Student: The target is a DUF2730 domain-containing protein from Streptosporangium.

Target sequence: MPDVATKSTVQRVVDLEAWAFRTGEDLADIKETLHDLPKIIREEVMTYTAPMFEEIMNRMATKEDLSALSTKVDGLETKVDNLDSKVGNLEMRMNTRMDSLEGRMESMEGRMDSMEGKLDLILTKLG

Starting minibinder sequence: GEEEERRAARLEDELRRAVDELAAVEGEDGESTRQYRRIYERAKRDGASAEVLELIVKSVRLLIRLVREEKRAA

This is the structural model for those sequences.
Amino acid sequence: MPDVATKSTVQRVVDLEAWAFRTGEDLADIKETLHDLPKIIREEVMTYTAPMFEEIMNRMATKEDLSALSTKVDGLETKVDNLDSKVGNLEMRMNTRMDSLEGRMESMEGRMDSMEGKLDLILTKLG
Amino acid sequence: GEEEERRAARLEDELRRAVDELAAVEGEDGESTRQYRRIYERAKRDGASAEVLELIVKSVRLLIRLVREEKRAA
């Protein structure tokens, strides 16, 4: 069975389009996380901590106020640590997708080389 | 006491350096930089305690990490 002839050019294009679509979805997820999550956390830091520091400096802060602020800052640090972990995981997913794309492109190049070889053989026999 | 005043002076200088670092990554016109420069100036003027200064420094350092992540995504 000629494997190249069995899987049509149309089907190979459809497969590539499906891969491109899934890769685009993964890239959109990566872009959203890398772009939006740090901004959301930074907005939380700015909205909560900066006004609290100004309030503390305007009047005597209670021990309870300082304790609550310290707890909030610790929680924000945990969120940033979790963000760092998410970035690492998404980078790994992106690298996996890039490696898979490279493999598909190499396979496609090999199929084209095989077809060129078959054409050359046919032309040689006709000569 | 004098030791707590020395600790506060060290933390005040550390805060200045942290805000300078924030400005280097965000830009002098960045919203976070402008806000925390104002907070630094007030802390210096009003003689903020070492405990308060330490929390401000920690917050600025979180902001530096966050701005770096935002720039990496750009």

Tutor: Nothing here is measured in a lab; the structures and the effect of each mutation are all computed predictions.

Student: Is the binder's E69L variant predicted to bind better than the starting design?

Tutor: Yes, predicted better. E69, on binder helix 3, rests against target P38 but puts a negative charge near target D84. Leucine keeps the proline contact and also reaches target L83, so the gain probably comes from trading repulsion for nonpolar packing. This variant becomes the working design, the baseline until another improves on it.

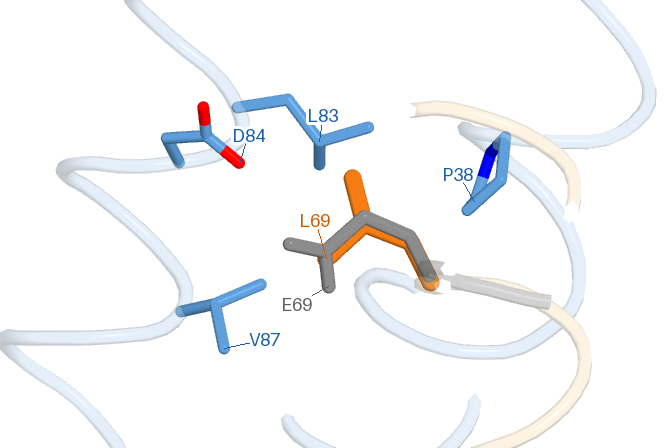
Binder E69L, with the old side chain in gray, the new one in orange and target P38, L83, D84 and V87 in blue. Dashes in these pictures mark polar contacts in a single prediction; the text follows the consensus of the predictions, so the two can differ.

Student: Does K58W do anything to binding at all?

Tutor: Yes, it is predicted to weaken it. Binder K58, also on helix 3, lies against target V73. Tryptophan keeps that contact, spreads onto target D74 and E77, and hydrogen bonds to the latter. Those additions apparently cannot replace a positive charge beside two acidic residues, so lysine stays.

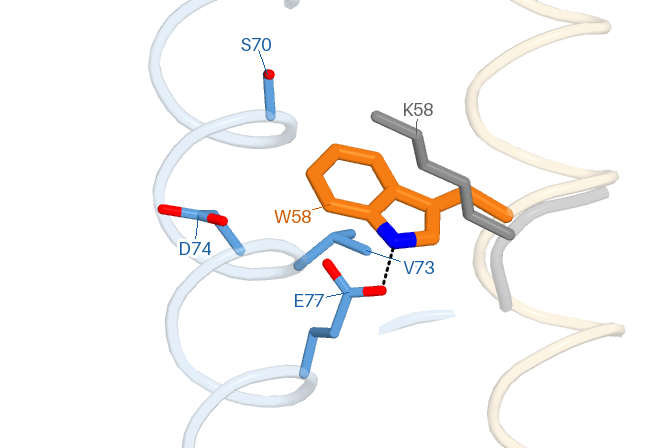
Binder K58W beside target S70, V73, D74 and E77.

Student: Does L55F sacrifice binding strength?

Tutor: Yes, predicted strength is sacrificed. At this helix 3 position, leucine and phenylalanine both touch target F53, L69 and S70, and in the variant binder K58 even gains salt bridges to target D74 and E77. The contacts don't explain the loss, though the flat ring may fit less well. The working design keeps leucine.

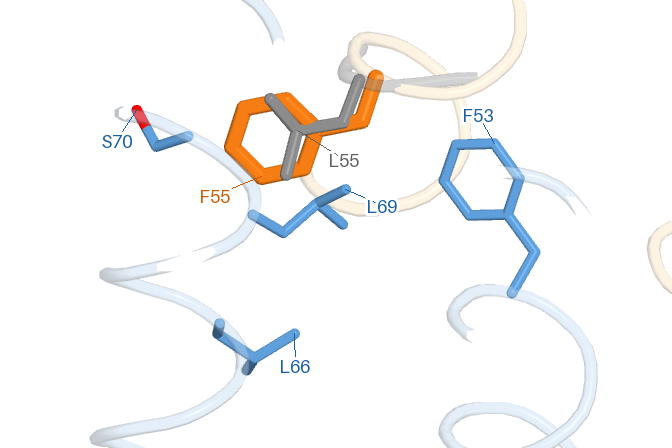
Binder L55F among target F53, L66, L69 and S70.

Student: What is the expected affinity change for K58D?

Tutor: A large predicted decrease. Lysine leans on target V73, but the aspartate variant cannot be placed reliably on the target, so its contacts are unknown. Repulsion from target D74 and E77 is a plausible cause. The mutation is dropped.

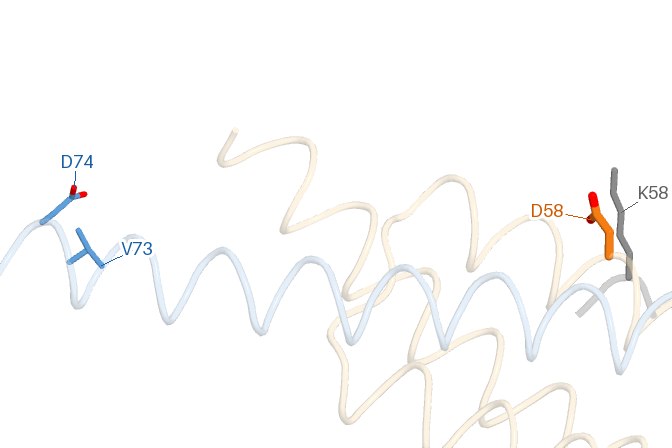
Binder K58D with target V73 and D74.

Student: What's the verdict on Q35V?

Tutor: Neutral, with predicted binding about unchanged. On binder helix 2, Q35 touches target M46 and A50 and hydrogen bonds to target E54. Valine retains only the methionine contact, while binder I39 picks up target M57. That hydrogen bond seems dispensable, but with no gain, glutamine stays.

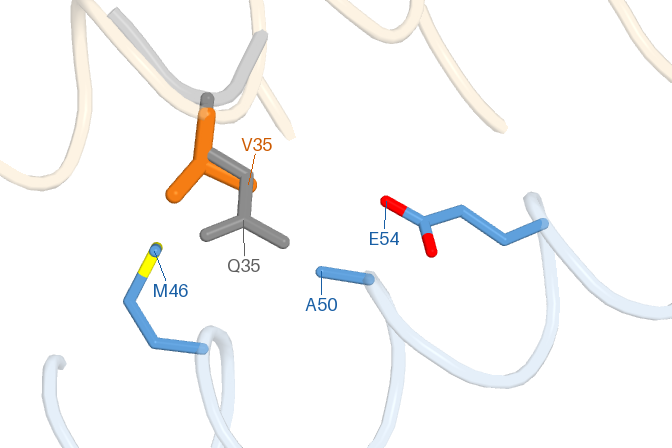
Binder Q35V near target M46, A50 and E54.

Student: Does the I39Y variant bind more tightly than the working design?

Tutor: No, it is modelled to bind about as tightly. Binder I39, on helix 2, sits against target A50. Tyrosine hydrogen bonds to that residue's backbone and meets target F53. Salt bridges appear elsewhere, but binder S32 and Y36 lose hydrogen bonds to target R42 and A50, respectively. The gains and losses may cancel, and isoleucine remains.

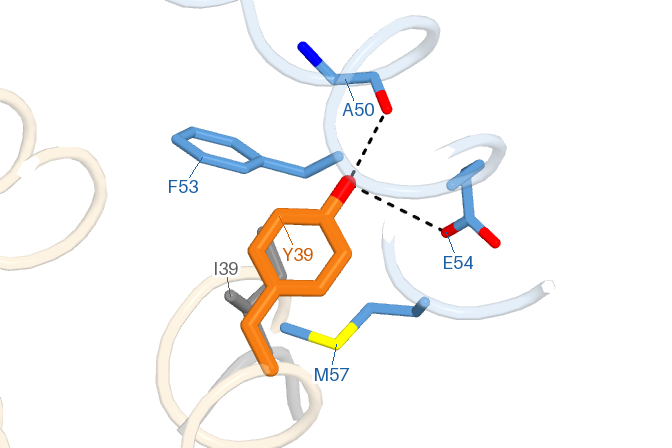
Binder I39Y with target A50, F53, E54 and M57.

Student: Is the L55W variant predicted to be the better binder?

Tutor: No, predicted worse. Tryptophan keeps leucine's contacts with target F53, L69 and S70 and adds target L66, which binder E51 stops touching. As with phenylalanine, a bigger side chain brings no benefit, suggesting that shape matters more than bulk here. It is not carried forward.

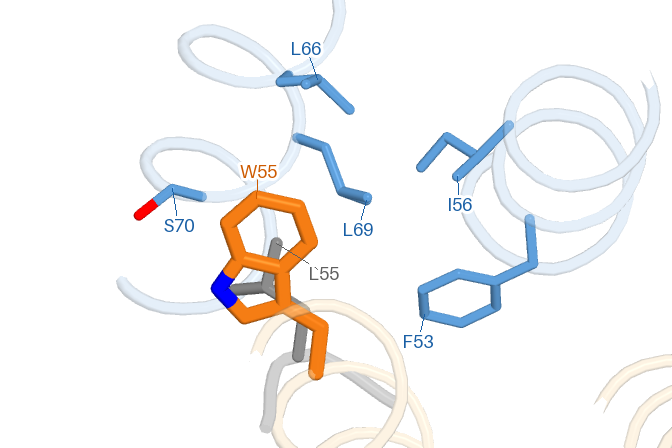
Binder L55W among target F53, I56, L66, L69 and S70.

Student: Does L62R have any effect on binding?

Tutor: Yes, it greatly weakens predicted binding. Binder L62, on helix 3, nestles against target L76, E77 and V80. With arginine, no trustworthy bound arrangement emerges. Despite the nearby glutamate, this patch is largely nonpolar, and burying a charge there is probably costly. Leucine stays.

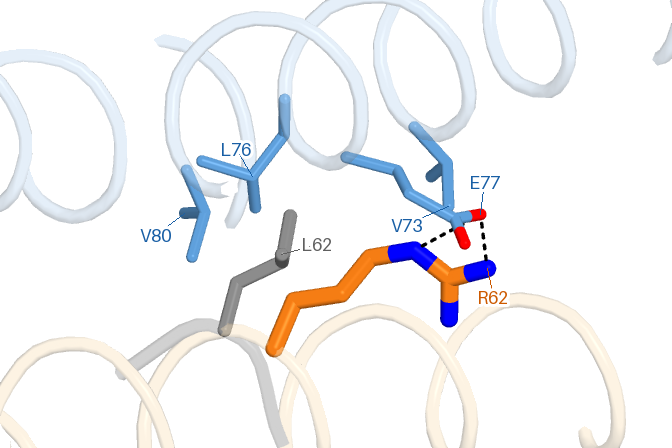
Binder L62R facing target V73, L76, E77 and V80.

Student: Does L55M give up any binding strength?

Tutor: Yes, computed strength falls. Methionine reaches the same target F53, L69 and S70 as leucine. Elsewhere, binder E51 loses target L66 and binder K58 gains a salt bridge to target D74. These contacts offer no clear explanation; perhaps a flexible, unbranched chain fills the site less snugly. The working design is unchanged.

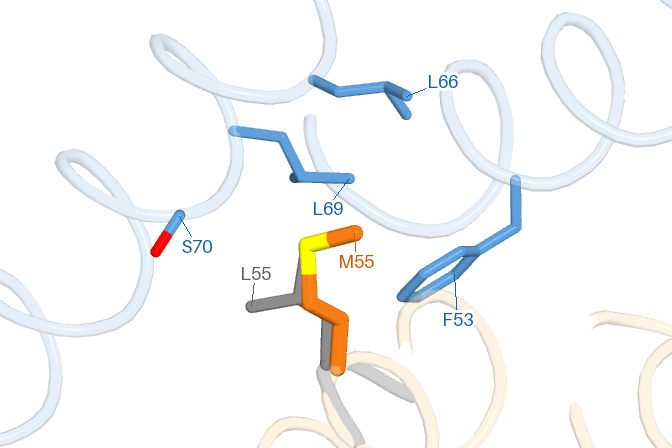
Binder L55M with target F53, L66, L69 and S70.

Student: What affinity change is expected for K58R/A73L?

Tutor: An increase is expected. Where lysine touches only target V73, arginine adds salt bridges to target D74 and E77. Near the end of helix 3, leucine keeps alanine's contacts with target L34 and H35 and extends to target P38 and V87. Binder R72 also pairs with target D84. Both mutations look chemically suitable, but this step cannot divide the credit. Both join E69L in the working design.

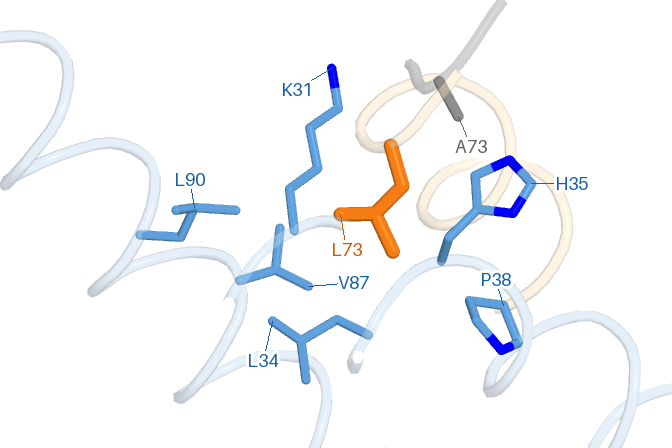
Binder A73L among target K31, L34, H35, P38, V87 and L90.

Student: What's the verdict on I39T/R58K?

Tutor: Neutral, with little change in modelled binding. Binder I39 now contacts target A50, F53 and M57, whereas threonine only grazes the last two. Lysine at binder position 58 matches arginine's contact with target V73 and its salt bridges to target D74 and E77. Either positive residue may therefore serve, although the paired mutations could mask each other. Neither is kept.

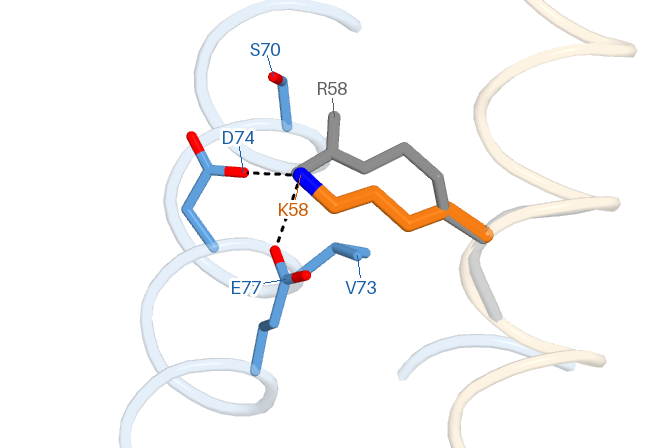
Binder R58K beside target S70, V73, D74 and E77.

Student: Does the L55S variant hold the target more tightly than the working design does?

Tutor: No, less tightly in the prediction. Serine still touches target F53 but gives up leucine's contacts with target L69 and S70. It is probably too small and polar for the site. Since the larger replacements also fare worse, leucine's particular shape seems to matter, and it stays.

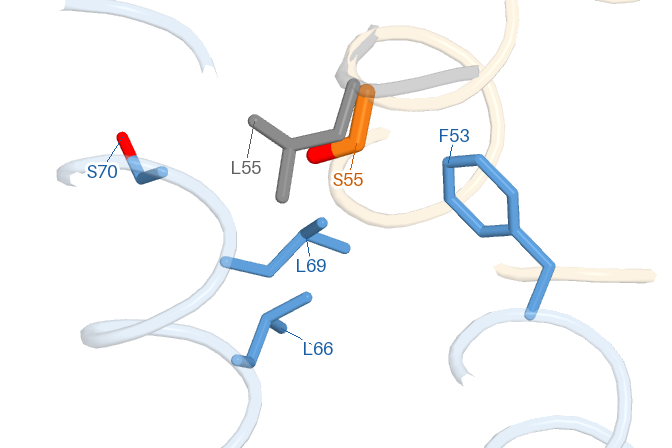
Binder L55S near target F53, L66, L69 and S70.

Student: Is Q35K/A43M predicted to make a better binder?

Tutor: No, predicted comparable. Both mutations lie on helix 2. Lysine keeps glutamine's contacts with target M46 and A50 but loses the hydrogen bond to target E54, without forming a salt bridge. Methionine settles against target M57, which alanine scarcely reaches. The effects may be small or offsetting, and neither mutation is adopted.

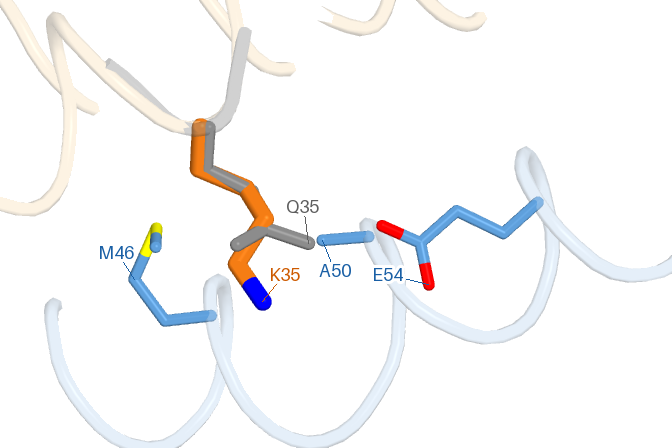
Binder Q35K with target M46, A50 and E54.

Student: Does L66I change binding at all?

Tutor: Not really, it's predicted to be neutral. On binder helix 3, isoleucine meets target P38, I41, R42 and V80, just as leucine does. Other contacts shift, including the loss of binder Y36's hydrogen bonds to target T49 and A50. The site seems to accept either of these equally sized side chains, and the working design retains leucine.

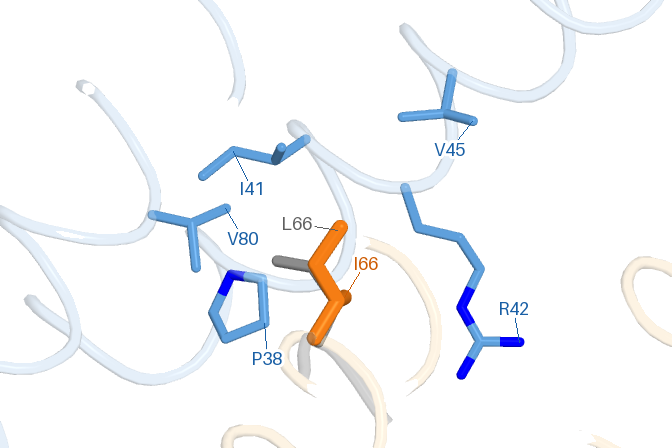
Binder L66I among target P38, I41, R42, V45 and V80.

Student: Does S59V sacrifice binding strength?

Tutor: No, predicted strength improves. Binder S59, on helix 3, only brushes target V45, T49, F53 and V73. Valine makes real contact with target T49 and F53, probably filling a mostly nonpolar gap that serine leaves open. S59V enters the working design.

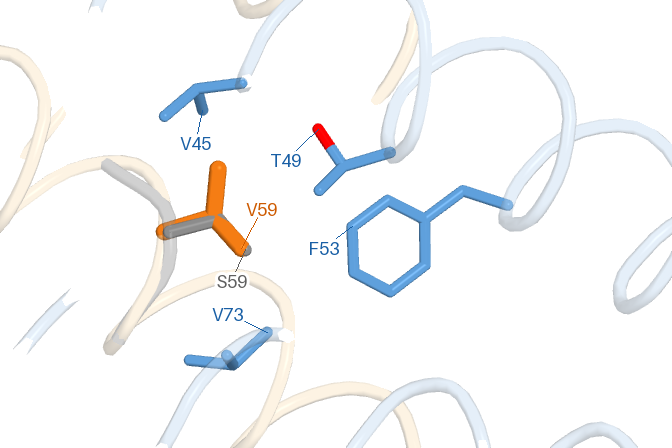
Binder S59V facing target V45, T49, F53 and V73.

Student: What is the expected affinity change for L66F?

Tutor: A large decrease is expected. Phenylalanine has the same partners as leucine, target P38, I41, R42 and V80. However, binder Q35 and Y36 lose target M46, which binder E31 now touches, and binder R72 loses target V87. Given that isoleucine is tolerated, the ring may be bulky enough to disturb the surrounding interface. The mutation is dropped.

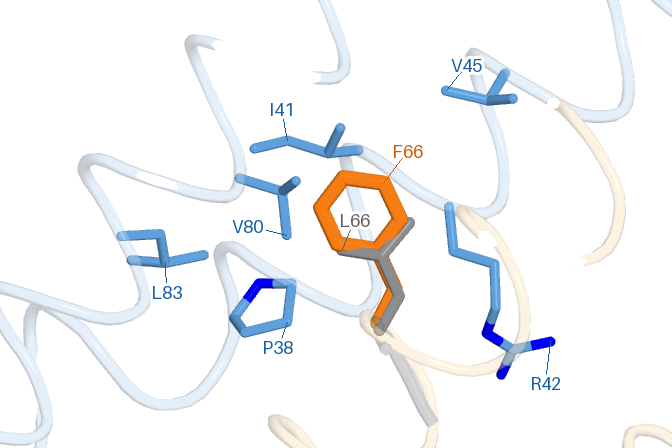
Binder L66F among target P38, I41, R42, V45, V80 and L83.

Student: What's the verdict on I56F?

Tutor: Neutral, as computed binding hardly moves. Binder I56, on helix 3, touches target F53, and phenylalanine adds target T49 and L69. Among other shifts, binder Y36 loses its packing and hydrogen bond with target A50, which may offset the additions. Isoleucine stays.

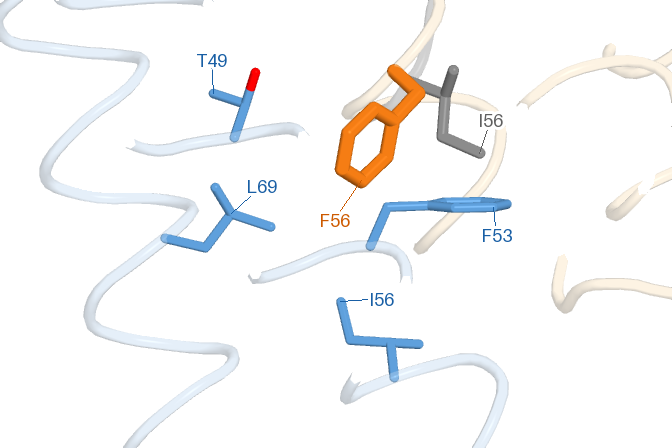
Binder I56F near target T49, F53, I56 and L69.

Student: Does the R65F/L73Y variant bind more tightly than the working design?

Tutor: No, it is predicted to bind less tightly. On helix 3, phenylalanine touches target V80 and D84 but forfeits arginine's salt bridges to target D81 and D84. Tyrosine keeps target L34 and hydrogen bonds to target E91, while giving up leucine's contacts with target H35, P38 and V87. Binder R72 also loses its salt bridge to target D84. Either mutation could be responsible, and neither is kept.

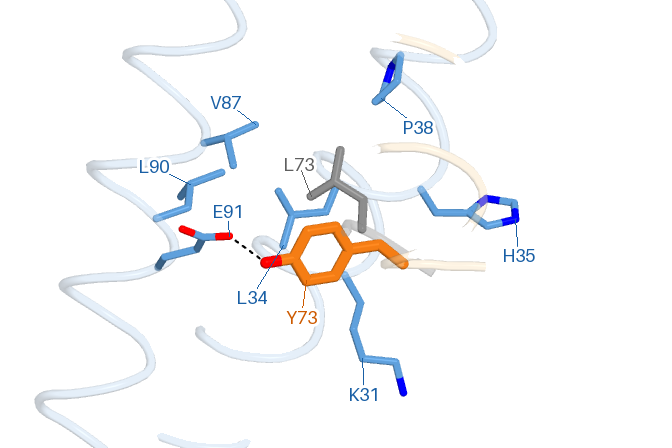
Binder L73Y with target L34, H35, P38, V87 and E91.

Student: Which design ranks best overall?

Tutor: The one carrying K58R/S59V/E69L/A73L. It is predicted to bind far better than the start, with a confidently modelled interface.

Its sequence: GEEEERRAARLEDELRRAVDELAAVEGEDGESTRQYRRIYERAKRDGASAEVLELIVRVVRLLIRLVRLEKRLA

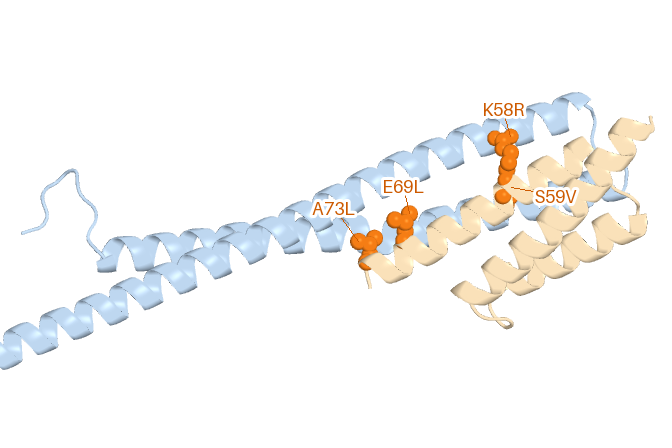
The whole final complex, with the target in pale blue, the binder in pale orange and the side chains that differ from the start as orange spheres.

Student: So what does this target want from a binder?

Tutor: The predictions favor a stripe of medium-sized, branched nonpolar side chains along binder helix 3. Binder L55 and V59 meet target F53, binder L62 covers target L76 and V80, and leucine or isoleucine at binder position 66 fits against target P38 and I41. Binder L69 and L73 extend the stripe to target L83, V87 and L34, though position 73 is only varied alongside other mutations.

Beside that stripe, they favor positive charge: arginine or lysine at binder position 58 for target D74 and E77, and probably binder R65 and R72 for target D81, D84 and E91. Binder helix 2 supplies more contact, with its Y36 against target M46, A50 and F53, while its positions 35, 39 and 43 tolerate the mutations tried without a predicted gain.

The predictions argue against acidic residues at binder positions 58 and 69, tryptophan at 58, arginine at 62, and aromatic rings at 55 or 66. Even methionine or serine falls short of leucine at 55. Matching shape and charge appears to count for more than simply touching more of the target.